# Shaping a minibinder against a Rhododendron BED-type domain

Our target is a BED-type domain-containing protein from Rhododendron griersonianum, possibly just one domain of it: MSSTTGASSAPKTMEEGSVLWKFVTKLNKFGGKGGNFKWKCNYCGVTKNGSYTRVKAHLLKVTGEGVAACETVTSTDVAQFCRLMEEEKAKAEQS

We begin with this 67-residue minibinder: MSDEELLKYYFNKILKDEDEPDIPITRENLKIALENAESEFEGVKKSYKMSKEDLERFMALLKKILA

In silico complex, binder last:
Amino acid sequence: MSSTTGASSAPKTMEEGSVLWKFVTKLNKFGGKGGNFKWKCNYCGVTKNGSYTRVKAHLLKVTGEGVAACETVTSTDVAQFCRLMEEEKAKAEQS
Amino acid sequence: MSDEELLKYYFNKILKDEDEPDIPITRENLKIALENAESEFEGVKKSYKMSKEDLERFMALLKKILA
């Protein structure tokens, strides 16, 4: 009689893309309701426009997402970013 | 592809990520699309398989609209 299984799993707006925002500075929001910002990389100092997907691509040096990879971030930094993302995901699932 | 079709096809590809809502075509957002196309020229071509010709035409179109 209490809660049902299959409760909503839609808390994606914050948890899917929040931890790496710590490594960039949001400057201005654009594009209405989405998560799109003009942001500045805290490592290379270059400004970009996009959502968390582009922040991830920039910091993790992933190609094919419409944004150039960070020239300052090291492979050690990338490993740390990946670890933080895994910890965030594990923490969200733990709740 | 006409200018209107070119704009409609590439505007959201250049500005938004796949899981985001479509971004309305406004003067402010056209400026941002031009910024992305100019600053990420090589990455945009590769990411969206745009020809150099299409991307340059798209940028010229935006510059005309914003002029």
């Amino acid at each position: 009689m209490s809660s049902t299984t299959g409760a909503s799993s839609a808390p994606k707006t914050m948890e899917e893309g929040s931890v790496l925002w710590k490594f960039v500075t949001k400057l201005n929001k654009f594009g209405g309701k989405g998560g799109n910002f003009k942001w500045k990389c805290n490592y290379c100092g270059v400004t970009k426009n996009g959502s968390y997907t582009r922040v991830k691509a920039h910091l993790l040096k992933v190609t094919g997402e419409g944004v150039a990879a960070c020239e300052t971030v090291t492979s050690t930094d990338v490993a740390q970013f990946c670890r933080l993302m895994e910890e965030e995901k594990a923490k969200a699932e733990q709740s | 592809m006409s200018d209107e079709e070119l704009l409609k096809y590439y505007f959201n590809k250049i500005l938004k990520d796949e899981d985001e809502p479509d971004i309305p075509i406004t003067r402010e957002n056209l400026k941002i699309a031009l910024e992305n196309a100019e600053s990420e020229f090589e990455g945009v071509k590769k990411s969206y398989k745009m020809s150099k010709e299409d991307l340059e035409r798209f940028m010229a179109l935006l510059k005309k609209i914003l002029a």

Nothing here has been made or tested in a lab; every structure and every effect on binding is a prediction.

Let's walk across the site. The target offers strand residues K38, K48 and N49, helical T53 and R54, and loops carrying F30 to N36, S51, and T63 to A68. The binder's first helix ends near target F30 and R54, the following loop passes target S51 and G35, and its second helix runs from the strands to target G66. We compare each variant with the incumbent, the best design up to that point.

## L15P and E20Q

Our first variant combines L15P and E20Q, and the pair is predicted to be very harmful. In the incumbent, binder L15 rests against target F30, while binder E20 lies against target S51 and hydrogen-bonds to the backbone of target G35. The variant cannot be placed reliably on the target. Proline may distort the first helix, and glutamine removes a charge, but we cannot separate their effects.

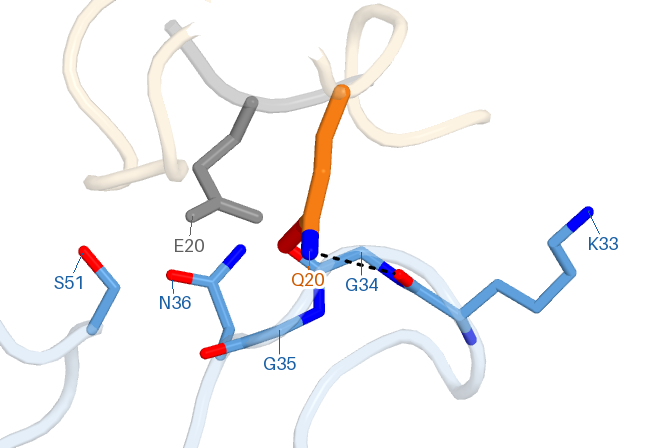
E20Q near target K33, G34, G35, N36 and S51, with the old side chain gray, the new one orange and target residues blue. The close-ups each come from a single predicted structure, whose polar contacts are dashed; the text counts only contacts that most of the models share.

## D17Y

D17Y, in the binder's loop, is predicted to be harmful. The aspartate hydrogen-bonds to target S51, touches target T53 and forms a salt bridge with target R54. With tyrosine, the binding arrangement becomes uncertain. A bulky, neutral ring is plausibly a poor substitute for a compact acid in this polar spot.

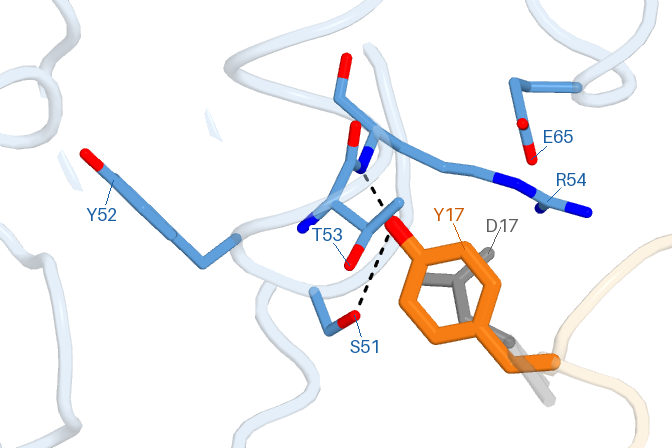
D17Y beside target S51, Y52, T53, R54 and E65.

## G43A

Now to the second helix, where G43A is predicted to be helpful. The glycine only grazes target G66, whereas alanine sets its methyl group against target V67. Alanine also favors helices, so the gain may come from both a snugger fit and a steadier backbone. This variant becomes the incumbent.

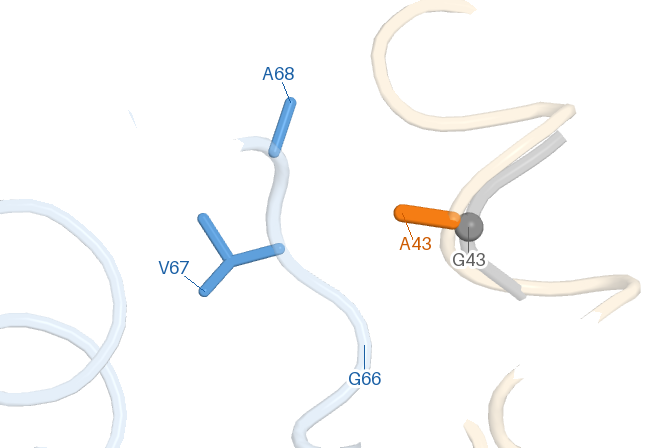
G43A facing target G66, V67 and A68.

## D17E and I32H

Together, D17E and I32H are predicted to be harmful. Glutamate in the binder's loop keeps the hydrogen bonds to target S51 and the salt bridge to target R54, trading contact with T53 for G50 and S51. Histidine in the second helix touches target F30 and N49, as isoleucine does, and adds a hydrogen bond to N49. These contacts don't explain the setback, and either mutation could be responsible.

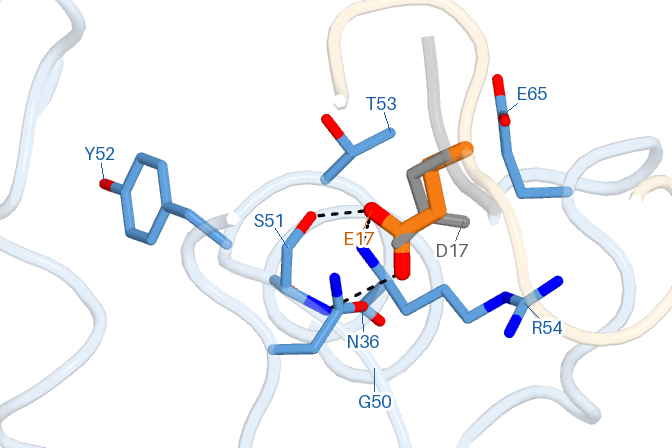
D17E among target N36, G50, S51, Y52, T53, R54 and E65.

## P21T and S47R

Next come P21T and S47R, a combination predicted to be harmful. The binder's loop loses the proline's contact with target G34. In the second helix, serine hydrogen-bonds to the backbone of target E65 and G66; arginine keeps the E65 bond and adds a salt bridge there, but loses the G66 bond and brings positive charge near target R54. Repulsion or a looser loop could outweigh the new salt bridge.

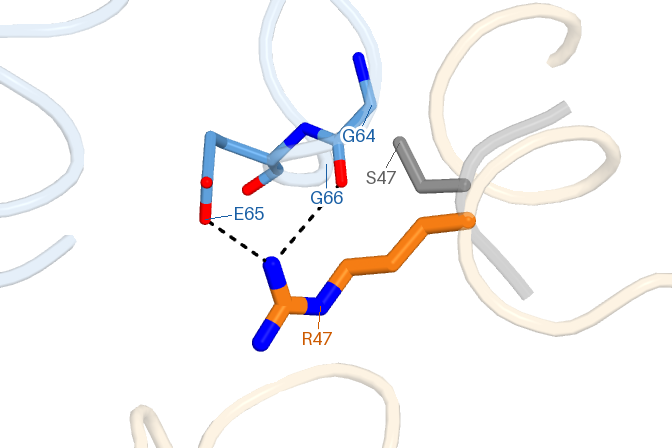
S47R alongside target G64, E65 and G66.

## L15I

L15I is predicted to be very helpful. Both side chains lie against target F30, so the differences appear nearby: binder I23 now reaches F30 too, and binder D19 hydrogen-bonds to target T53. Isoleucine branches closer to the backbone, which may reposition the end of the first helix and the loop after it. Our incumbent now carries G43A and L15I.

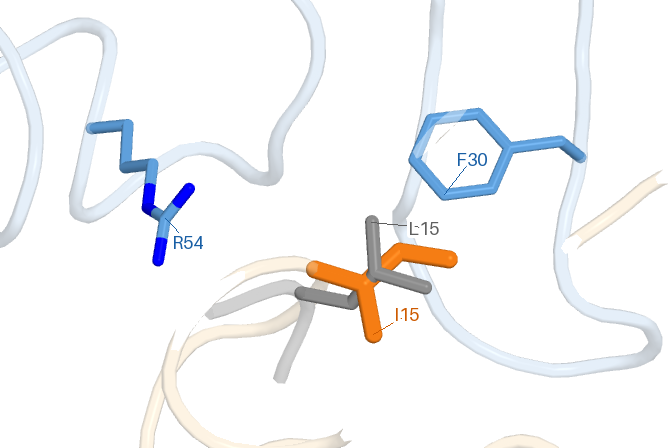
L15I with target F30 and R54.

## E40M

With E40M, we get a variant predicted to be very harmful. This glutamate in the binder's second helix forms a salt bridge with target K48, touches target V67 and hydrogen-bonds to the backbone of target A68. Methionine gives all that up for contact with target G66, and binder A43 leaves V67. The acid appears to anchor this helix in a way a nonpolar chain cannot.

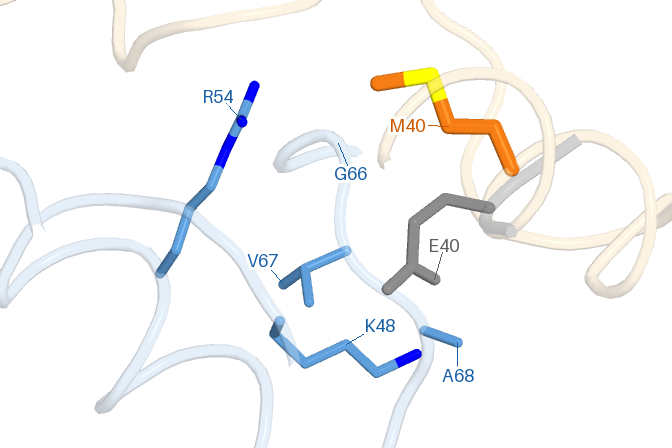
E40M amid target K48, R54, G66, V67 and A68.

## K16E and D19K

Two charge reversals in the binder's loop, K16E and D19K, are jointly predicted to be very harmful. Position 16 loses its backbone hydrogen bond to target R54, and position 19 its bond to target T53. Binder E20 also lets go of target G35 and S51. The disturbance seems to spread along the loop, though this pair cannot tell us which mutation starts it.

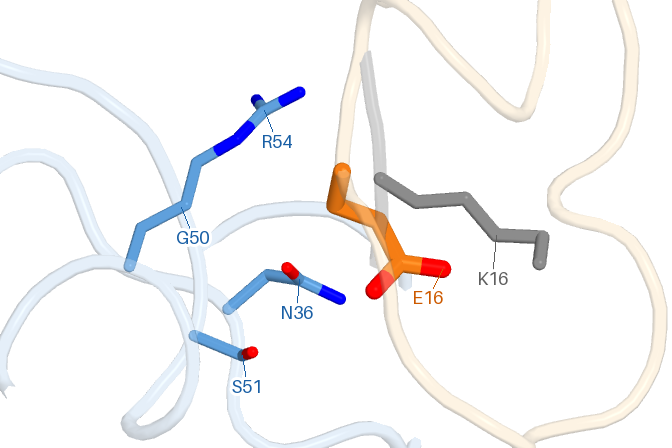
K16E near target N36, G50, S51 and R54.

## D19K

On its own, D19K is predicted to be very harmful. The aspartate's hydrogen bond to target T53 disappears, and lysine merely brushes target G34. Binder D17 shifts from target S51 toward target G35 and N36, while the backbone of binder K16 releases target R54. In this sequence context, lysine seems to pull the loop out of register.

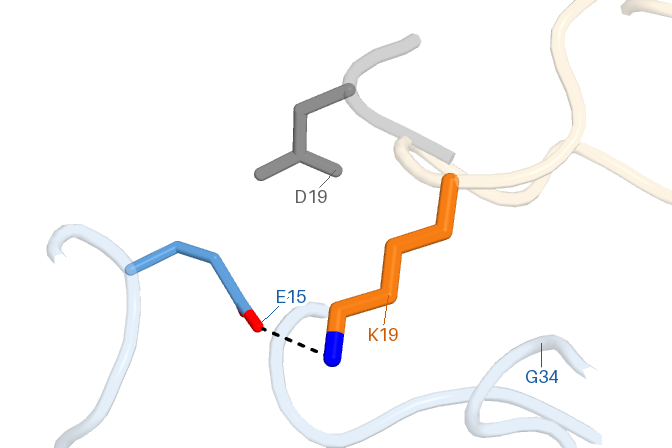
D19K with target E15 and G34, the old binder superimposed on the new pose.

## E20N

One position along, E20N is predicted to be very harmful. Glutamate reaches target S51 and the backbone of target G35; the shorter, neutral asparagine only skims target G31 and G34. Binder D17 again leaves target S51 for G35 and N36. The loss of length, charge or both could explain this.

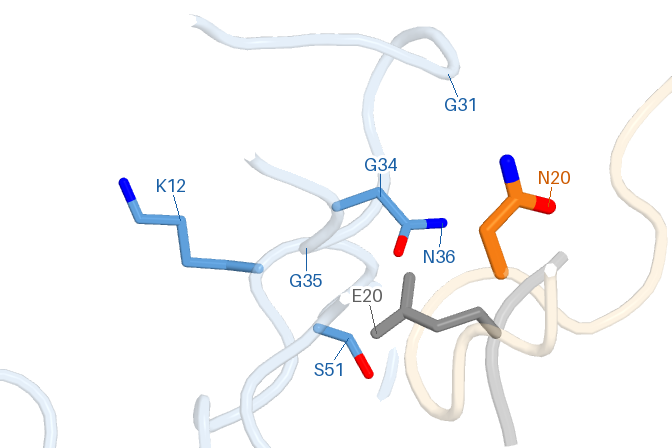
E20N near target K12, G31, G34, G35, N36 and S51.

## E20D

E20D keeps the charge and shortens the side chain, and it is predicted to be very harmful. Aspartate finds new hydrogen bonds, to target N36 and the backbone of target G32 and G34, but abandons target G35 and S51. Binder D17 loses contact with target T53 and R54. So charge is not enough: glutamate's reach probably helps hold the loop in place.

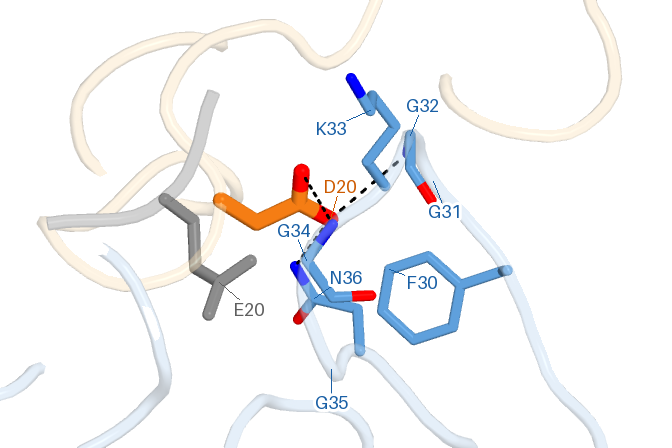
E20D along target F30, G31, G32, K33, G34, G35 and N36.

## N36L

Back in the binder's second helix, N36L is predicted to be very harmful. Asparagine hydrogen-bonds to target N49, whereas leucine can only lean against it. The backbones of binder K13 and K16 also lose their bonds to target R54. That polar pairing with N49 may help orient the whole binder.

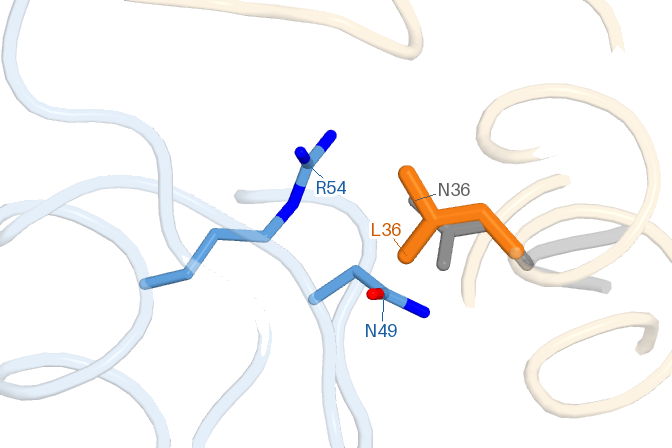
The binder's N36L with target N49 and R54.

## E18D and D19K

Here we pair E18D with D19K, and the variant is predicted to be helpful. Neither acid at binder position 18 holds a lasting contact, and K19 gives up the hydrogen bond to target T53. The backbone of binder I15 gains a bond to target R54, and binder A43 reaches target A68, while binder D17 loses its salt bridge to R54.

Remember that D19K alone fares badly on the same incumbent. E18D therefore makes the difference when lysine is present, perhaps by changing the loop's preferred shape, though its own contacts offer no explanation. We have no variant with E18D alone. Both mutations join the incumbent.

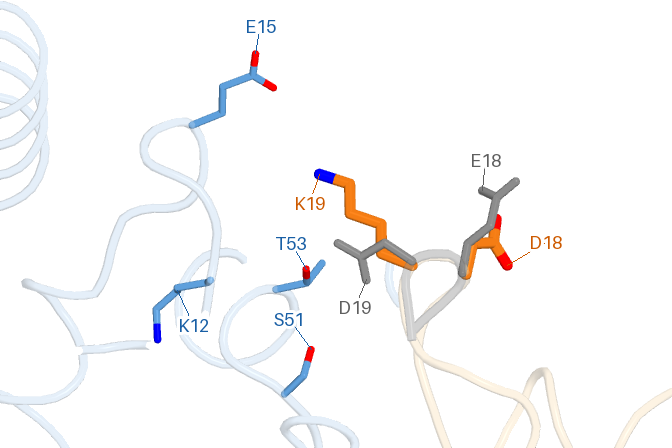
E18D and D19K with target K12, E15, S51 and T53.

## I15Q

At the end of the first helix, I15Q is predicted to be very harmful. Glutamine keeps the backbone hydrogen bond to target R54 but loses contact with target F30, and binder K16 releases R54. A polar amide is probably a poor partner for that aromatic ring.

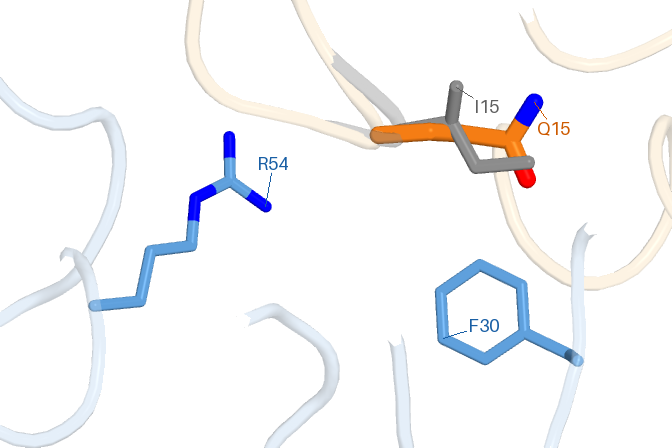
I15Q with target F30 and R54.

## I15L

Restoring leucine with I15L is predicted to be very harmful. It still touches target F30, but its backbone no longer bonds to target R54, and binder A43 slips off target A68. Isoleucine thus beats leucine in two different backgrounds, suggesting that shape matters here as well as hydrophobicity.

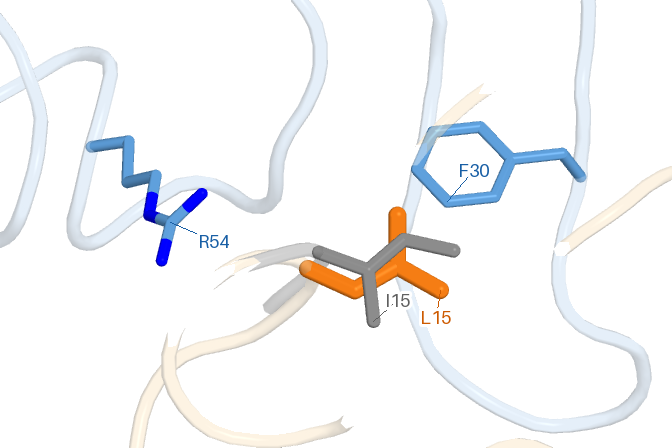
I15L with target F30 and R54.

## E35T

For E35T, in the binder's second helix, the change is predicted to be harmful. Glutamate forms a salt bridge with target K38 and a hydrogen bond with target N49. Threonine makes only glancing contact with N49, and presumably lacks the length and charge to replace it.

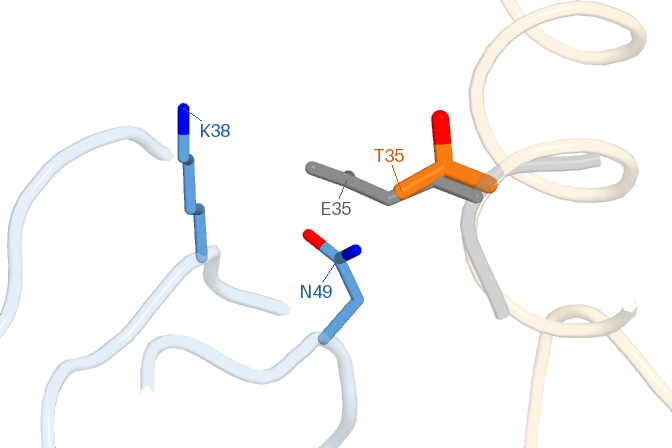
E35T opposite target K38 and N49.

## I14M and E40I

The combination of I14M and E40I is predicted to be very harmful. In the incumbent, the backbone of binder I14, in the first helix, bonds to target R54, and binder E40 engages target K48, V67 and A68. No dependable complex emerges for the variant. Losing the acid echoes E40M, but I14M may contribute too.

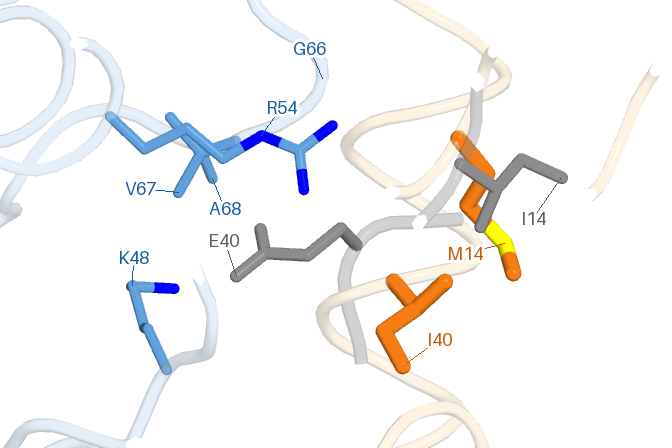
I14M and E40I with target K48, R54, G66, V67 and A68, the variant superimposed on the earlier design's pose.

## What this target wants

The best design overall carries L15I, E18D, D19K and G43A: MSDEELLKYYFNKIIKDDKEPDIPITRENLKIALENAESEFEAVKKSYKMSKEDLERFMALLKKILA

Its interface is modelled with confidence, and it is predicted to bind far better than our starting design.

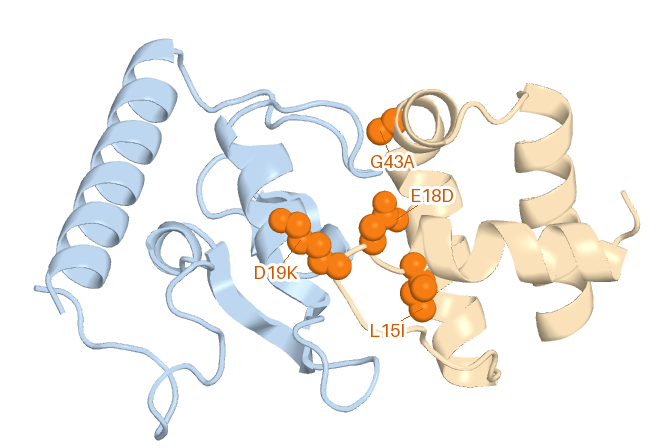
The final complex, target pale blue and binder pale orange, with side chains that differ from the start as orange spheres.

What should you take away? Around target F30, the predictions favor hydrophobic side chains, specifically isoleucine at binder position 15, accompanied by binder I23 and I32. Target R54 is held by the backbone of binder residues 13 to 16 and by binder Y48.

In the binder's loop, they favor D17 beside target S51 and a full-length glutamate at 20 reaching target G35. Treat positions 18 and 19 as a unit, since K19 is favored only alongside D18.

Along the binder's second helix, they favor E35 and E40 opposite target K38 and K48, and N36 paired with target N49. Small residues appear to suit the neighboring target loop, with binder A43 against V67 and A68, and binder S47 bonding to the backbone of E65 and G66.

Avoid nonpolar replacements at binder positions 36 and 40, shorter side chains at 20 and 35, tyrosine at 17, and leucine or glutamine at 15. And whenever a mutation gains a contact, check what the rest of the interface gives up.